The target was a spore coat protein U domain-containing protein from Pusillimonas sp. ANT_WB101, with the sequence: MSNSNCLMQSCSFCSVSTIMNHMKNLKINAICAATVITLTASTAAWSQAVNPATATFNVNITLAKSCTVVAGPDIALGTQYQGNADVTGNSAFTVTCTKLTPYTIAMTPSNLDTTGAGEMAGTSSPDLVNYNLYQAVASTPWGNSVGTNTVAATGDGSAQTHTVYATVLATEYINEPDTYSDLVTISVAY

The starting design was a 66-residue helical minibinder: DERIRQRIKLLELYHEKLSKRLNMLREKYYQSTSEEERARIFSKIVETRNKMDETAIEIVTLKNLL

The predicted pose of the binder on its target:
């Protein structure tokens, strides 16, 4: 009882003949019932050799997101004297990111301040000169808090120029006469 | 990675310790009455600054890996 019935999965053969007999006036006709013999011709499927024979393979590559940064020149604020106005300098640097790669640029002074408020150290004395990093002249701070004080951009495969500004307030000019410097780290997150 | 985050935390604590040391050395420098003592203190100030700068760079570098 019950063979494996793979052949019983529905071929939709709808051959139900319902014929109403309306024949009344056929006097002469010997009707030969034509037996319709349904020939299920078994056709052998041929696999033909193709000339030339062909095969395929893929060449695959994966390109990763990538950004590089090239620092610009040092910001030189020059020599300042008490009585001078606040001083601002700038430097242009470049970021190169793969196409359509969103990135953010953060600035970190050596004191690890998060708002771009750094301290320049005296070369021959222990005194400090405070400075601030900005995205534009004496305006939006440039720090390292994503969503607050970083710069966002999107790569286009070419070098994109960004300018950082540093300002020292004239209130700092009373500090010990010296040459002052600080190291700023540029971070590009992508 | 938890190892990187733990390393960052240790380095941040070290940087803060160096900052406090630097403030103490600066205070001693200006309280000194001897040029020779000031020179010795300033040598320690420079050493402490160099360590702070190296530590700051390492912290930023590690944060970029996260």
């Amino acid at each position: 009882m019950s063979n494996s019935n793979c052949l019983m999965q529905s071929c939709s053969f709808c051959s139900v003949s319902t014929i109403m007999n309306h024949m009344k006036n056929l006097k002469i006709n010997a009707i030969c019932a034509a037996t319709v013999i349904t020939l299920t011709a078994s056709t052998a499927a041929w696999s033909q050799a193709v000339n030339p024979a062909t095969a395929t393979f893929n060449v695959n590559i994966t390109l990763a997101k990538s950004c590089t940064v090239v620092a610009g020149p040092d910001i030189a604020l020059g020599t300042q004297y008490q009585g001078n106005a606040d001083v601002t300098g700038n430097s242009a640097f470049t970021v190169t990111c793969t196409k359509l790669t969103p990135y953010t640029i953060a600035m970190t002074p050596s004191n690890l301040d998060t708002t771009g408020a750094g301290e320049m150290a005296g070369t021959s004395s222990p005194d400090l000169v405070n400075y601030n990093l900005y995205q534009a002249v004496a305006s939006t701070p440039w720090g390292n808090s994503v969503g607050t004080n970083t710069v966002a951009a999107t790569g286009d495969g070419s070098a994109q120029t960004h300018t950082v500004y540093a300002t020292v307030l004239a209130t700092e000019y009373i500090n010990e006469p010296d040459t002052y410097s600080d190291l700023v780290t540029i971070s590009v997150a992508y | 990675d938890e190892r990187i985050r733990q390393r960052i935390k240790l380095l941040e604590l070290y940087h803060e310790k160096l900052s406090k040391r630097l403030n103490m050395l600066r205070e001693k420098y200006y309280q000194s009455t001897s040029e020779e003592e000031r020179a010795r203190i300033f040598s320690k100030i420079v050493e402490t600054r160099n360590k702070m700068d190296e530590t700051a760079i390492e912290i930023v570098t590690l944060k970029n890996l996260l």

The site combined loops and strands. Both binder helices met the target's Gly122–Asp127 loop, converging on Pro126. Helix 2 continued past the target's Ser110–Leu112 loop to the strand residues Thr108, Thr185 and Ser187. All structures and effects on binding described here came from computation, not from experiment.

Trial 1 introduced p.His15Met + p.Val60Tyr. The binder's His15 had hydrogen-bonded to the backbone of target Ser110 and rested against Asn111 and Leu112, while its Val60 lay on target Thr108 and Thr185. The variant was predicted to behave as a severely compromised binder and could not be placed with confidence. Methionine may have forfeited the hydrogen bond, or tyrosine may have crowded the strands.

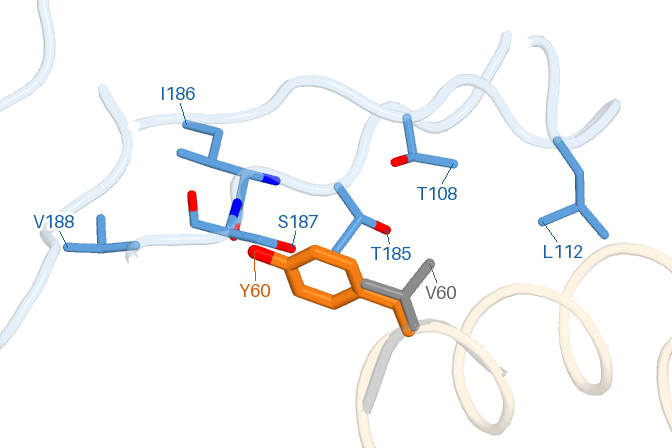
Substitution p.Val60Tyr, laid onto the earlier design's pose near target Thr108, Thr185 and Ser187, with the old side chain gray, the new one orange and target residues blue. In every panel, a dashed line is a polar contact in that particular model; the text counts only contacts that most of the models share.

Trial 2 applied p.Glu2Asn + p.Asn64Leu to the starting design. Glu2 had no consistent target contact, and Asn64, in helix 2, had hydrogen-bonded to target Ser187. The variant's predicted grip was far tighter than before, and it became the current lead. Leu64 lay against target Ser187 and Ala189, Asn2 remained free, and binder Asp53 gained contact with target Leu183. The added nonpolar contact may have helped, but neither substitution could be credited alone.

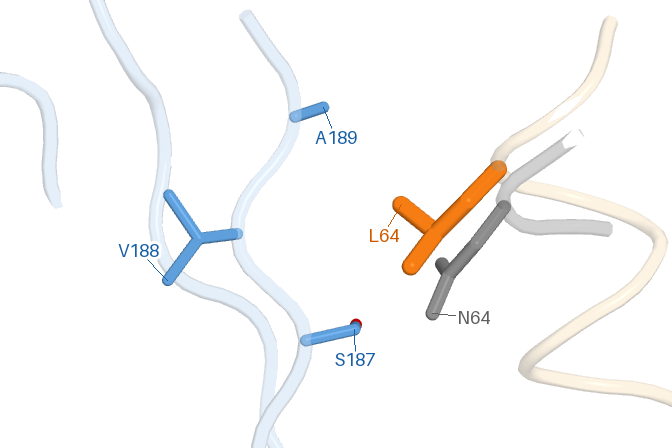
Substitution p.Asn64Leu beside target Ser187, Val188 and Ala189.

Trial 3 tested p.Arg49Lys in helix 2. Arg49 had touched target Ala121 and hydrogen-bonded to the backbone of Gly122 and Ser125. Against the target, the variant was predicted to perform worse than the current lead. Lys49 turned to a hydrogen bond with target Ser110 and a salt bridge with Asp182. Positive charge alone was apparently insufficient, perhaps because arginine's longer, flat-ended side chain can reach several acceptors at once.

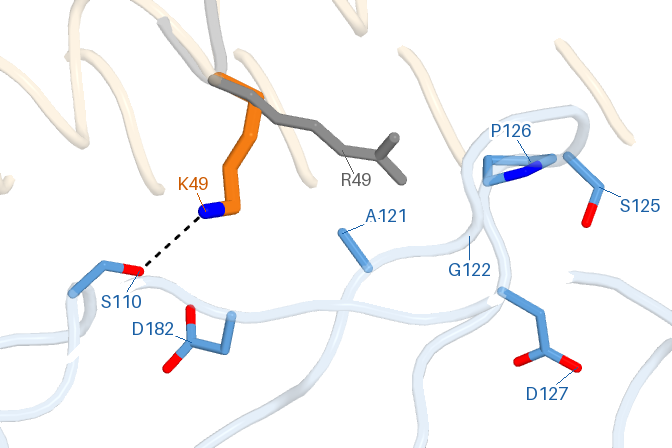
Substitution p.Arg49Lys among target Ser110, Gly122, Ser125 and Asp182.

Trial 4 combined p.Leu10Glu in helix 1 with p.Asn50Arg in helix 2. Neither original residue had engaged the target steadily. In the model, the variant behaved as an improved binder, and both substitutions were kept. The new residues also stayed clear of the target, but binder Arg49 exchanged its bonds to target Gly122 and Ser125 for a hydrogen bond to the Glu119 backbone and a salt bridge with Asp182. Any benefit was probably indirect.

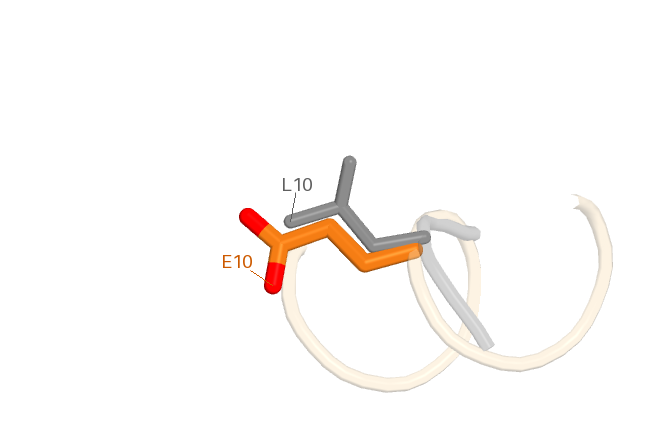
Substitution p.Leu10Glu, with no target residue close enough to be drawn.

Trial 5 paired p.Arg49His + p.Val60Asn. Arg49 had held the target's Glu119 backbone and Asp182, and Val60 had covered target Thr108 and Thr185. The computed grip was far looser than that of the current lead, and no reliable binding orientation emerged. Histidine is shorter than arginine and usually neutral, while asparagine puts a polar amide against threonine methyl groups. Either could have been responsible.

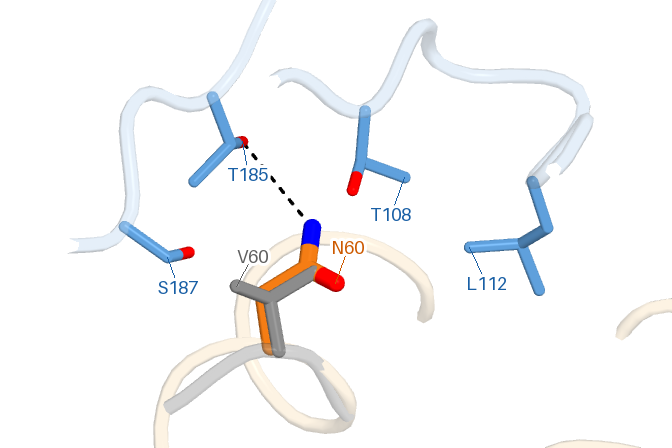
Substitution p.Val60Asn near target Thr108, Leu112, Thr185 and Ser187.

Trial 6 made p.His15Asp + p.Arg26Val, both in helix 1. His15 had engaged target Ser110–Leu112, while Arg26 had hydrogen-bonded to the backbone of target Pro126 and leaned on Pro126 and Leu128. The variant was predicted to perform far worse than the current lead, and its position on the target was uncertain. Aspartate lacks histidine's ring and hydrogen-bond donor, and valine is poorly suited to helices, but their effects could not be separated.

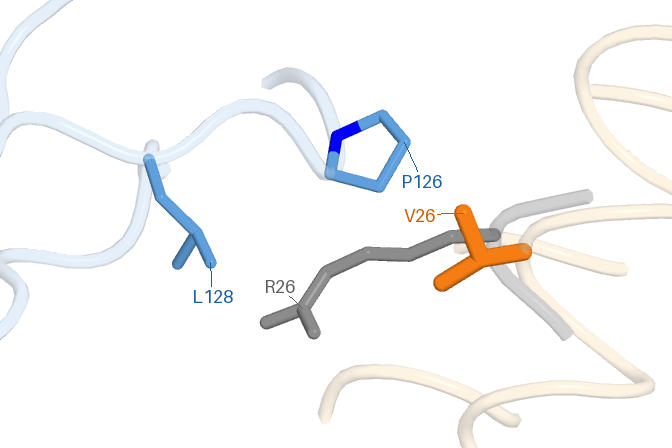
Substitution p.Arg26Val beside target Pro126 and Leu128.

Trial 7 introduced p.Asp53Ser + p.Leu64Lys in helix 2. Asp53 had hydrogen-bonded to target Ser110 and touched Leu183, although it lay near the like-charged Asp182. Leu64 had rested on target Ser187 and Ala189. The variant behaved computationally as a badly compromised binder. Ser53 only grazed target Leu183, Lys64 only brushed Val188, and binder Arg49 returned from Glu119 and Asp182 to the Gly122–Pro126 backbone. The lost contacts apparently outweighed any relief of charge repulsion.

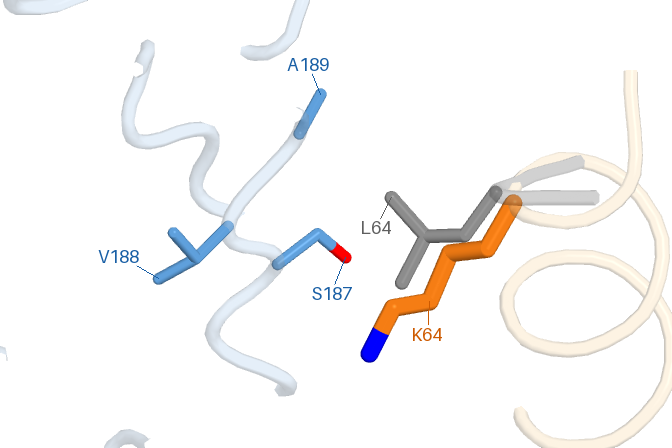
Substitution p.Leu64Lys beside target Ser187, Val188 and Ala189.

Trial 8 tested p.Ala56Val in helix 2, where alanine had touched target Ser110 and Leu112. The modelled grip was tighter than before, and this variant became the current lead. Val56 kept those contacts and reached target Thr108, while binder Ile59 settled onto Leu112. Binder Asp53 moved clear of Asp182, although the Arg49 bond to Glu119 and the Ile57 contact with Leu183 lapsed. Valine probably filled space that alanine had left empty.

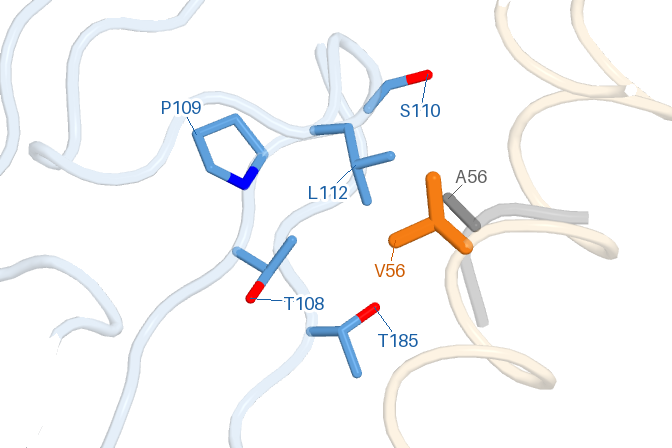
Substitution p.Ala56Val among target Thr108, Ser110, Leu112 and Thr185.

Trial 9 applied p.Leu64Asn, restoring the starting residue where leucine had lain on target Ser187 and Ala189. Predicted performance was on par with the current lead, which was retained. Asn64 hydrogen-bonded to the backbone of target Val188. A polar contact could apparently replace the nonpolar one in this background, a caution against assigning the gain in trial 2 to leucine alone.

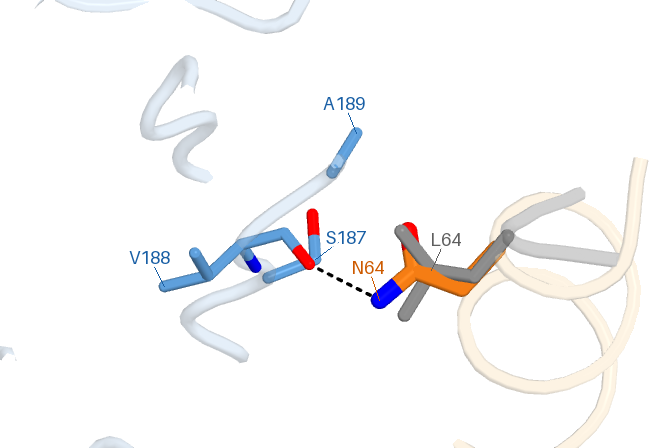
Substitution p.Leu64Asn beside target Ser187, Val188 and Ala189.

Trial 10 made p.Arg3Met near the start of helix 1, where arginine had no lasting target contact. The variant was predicted to behave as a binder equivalent to the current lead and was not adopted. Met3 also stayed out of the interface, which probably explained the indifference.

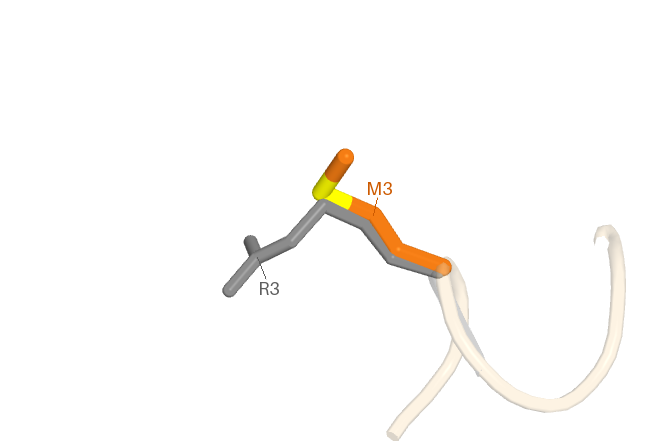
Substitution p.Arg3Met, with no target residue near enough to be drawn.

Trial 11 tested p.Arg26Ser. Arg26 had bonded to the backbone of target Pro126 and lain against Pro126 and Leu128. The expected grip was about as tight as before, and the current lead stood. Ser26 kept only the contact with Pro126, while binder Arg49 traded its Asp182 salt bridge for bonds to the target's Gly122 and Ser125 backbone. Arg26 thus seemed dispensable, which cast suspicion on p.His15Asp in trial 6, although valine need not behave like serine.

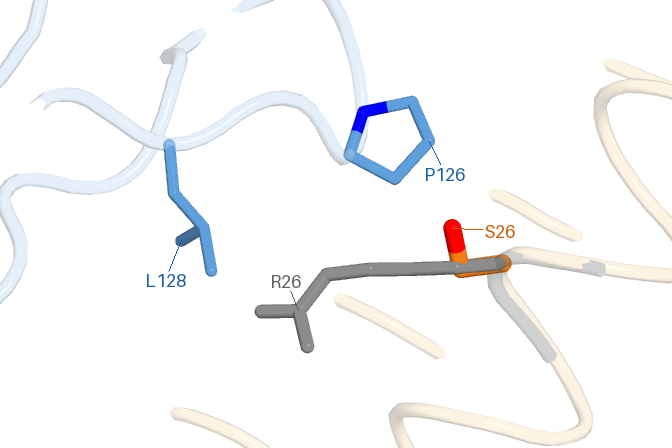
Substitution p.Arg26Ser beside target Pro126 and Leu128.

Trial 12 combined p.Phe42Gln + p.Leu64Met in helix 2. Phe42 had spread across target Thr123–Pro126, and Leu64 had touched target Ser187 and Ala189. In the prediction, the variant performed worse than the current lead. Gln42 hydrogen-bonded to the backbone of target Gly122, Thr123 and Ser125 but lost Pro126, and Met64 shifted onto Val188. Hydrogen bonds that water could also supply may have been a poor exchange for aromatic packing, though methionine's part remained unknown.

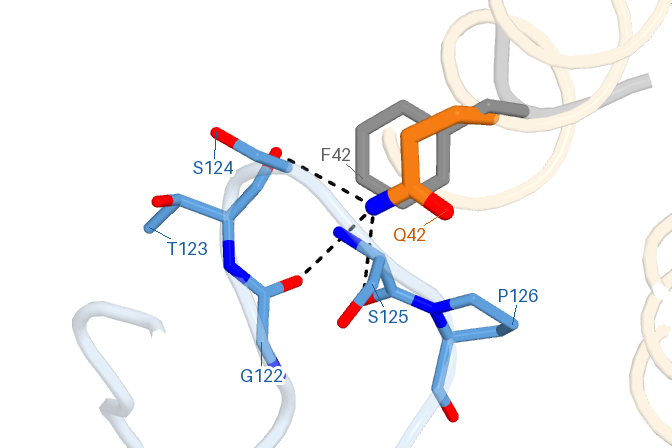
Substitution p.Phe42Gln against the target's Gly122–Pro126 loop.

Trial 13 introduced p.Glu12Leu in helix 1, where glutamate had only skimmed target Leu112. The variant was modelled as a binder equivalent to the current lead and was set aside. Leu12 made the same marginal contact, probably lying too far away to benefit from its hydrophobicity.

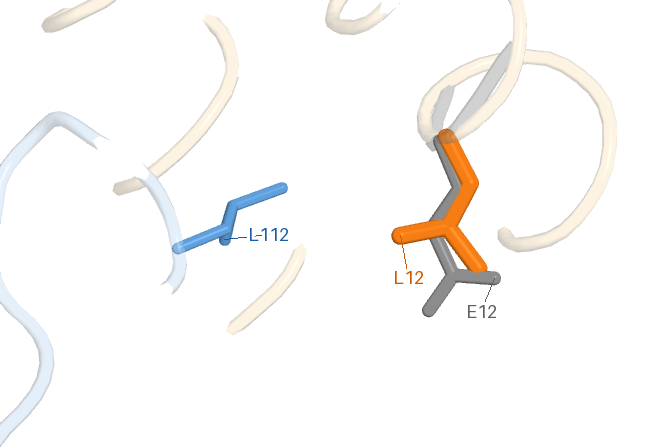
Substitution p.Glu12Leu near target Leu112.

Trial 14 tested p.Tyr30His in helix 1. Tyr30 had rested on target Pro126 and hydrogen-bonded to Glu176. The predicted grip was essentially no tighter or looser than before, so tyrosine stayed. His30 scarcely reached target Pro126, and binder Ile45 also lost touch with that proline. The contacts did not explain why these losses cost so little.

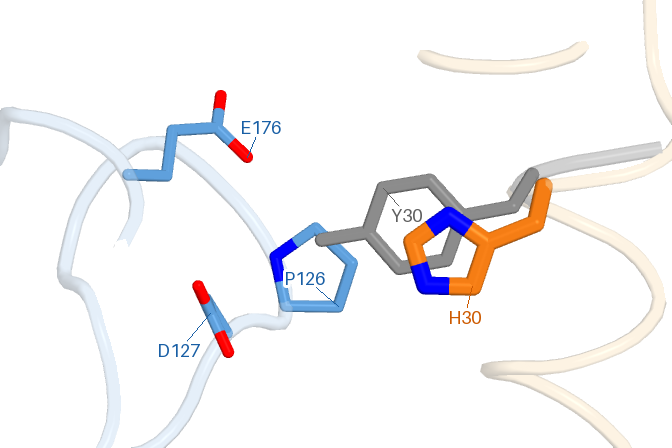
Substitution p.Tyr30His near target Pro126, Asp127 and Glu176.

Trial 15 made p.Leu22Phe in helix 1, where leucine had formed no stable target contact. Against the target, the variant was predicted to perform better than the current lead and replaced it. Phe22 reached target Leu128, binder Tyr30 gained a hydrogen bond to the Asp127 backbone, and Arg49 regained its bond to Glu119, although Asp53 again approached Asp182. The larger ring probably bridged a gap to a nonpolar neighbor.

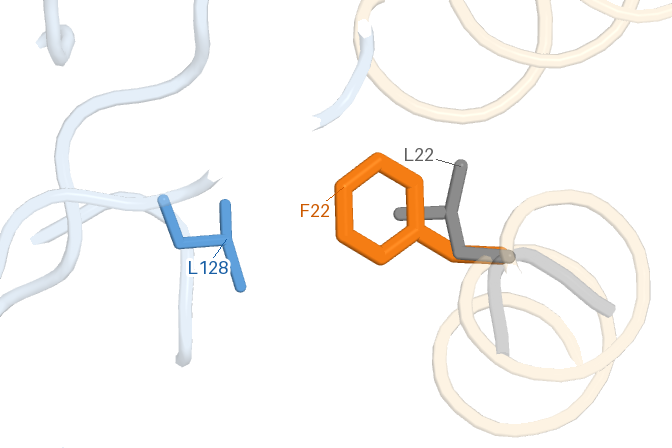
Substitution p.Leu22Phe beside target Leu128.

The best design carried p.Glu2Asn + p.Leu10Glu + p.Leu22Phe + p.Asn50Arg + p.Ala56Val + p.Asn64Leu. It had a confidently modelled interface and was predicted to bind far better than the starting design.

Its sequence was: DNRIRQRIKELELYHEKLSKRFNMLREKYYQSTSEEERARIFSKIVETRRKMDETVIEIVTLKLLL

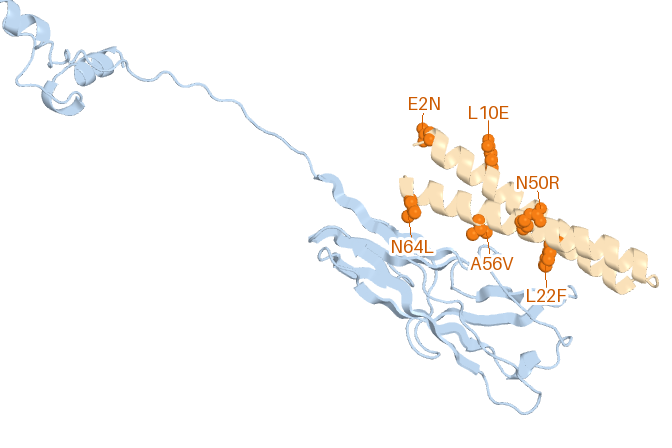
The final complex, with the target pale blue, the binder pale orange and side chains that differ from the start as orange spheres.

Overall, the predictions favored nonpolar side chains sized to the available space: binder Val56 against target Thr108, Ser110 and Leu112, and binder Phe22 against target Leu128. They also preferred arginine to lysine at binder position 49, within reach of the target backbone and Asp182. These three preferences rested on single substitutions.

Paired substitutions gave less certain support for keeping the binder's His15 at the target's Ser110 loop, the aromatic Phe42 over Thr123–Pro126, Asp53 bonded to Ser110, and the compact Val60 on Thr108 and Thr185. Binder position 64 accepted leucine or asparagine, and positions 3, 12, 26 and 30 each tolerated the replacement tested alone. The combinations the predictions disfavored included methionine or aspartate at 15, glutamine at 42, histidine at 49, serine at 53, tyrosine or asparagine at 60, and lysine or methionine at 64. New hydrogen bonds or salt bridges did not by themselves ensure tighter predicted binding, and the clearest gains came from extending close packing while preserving the existing anchors.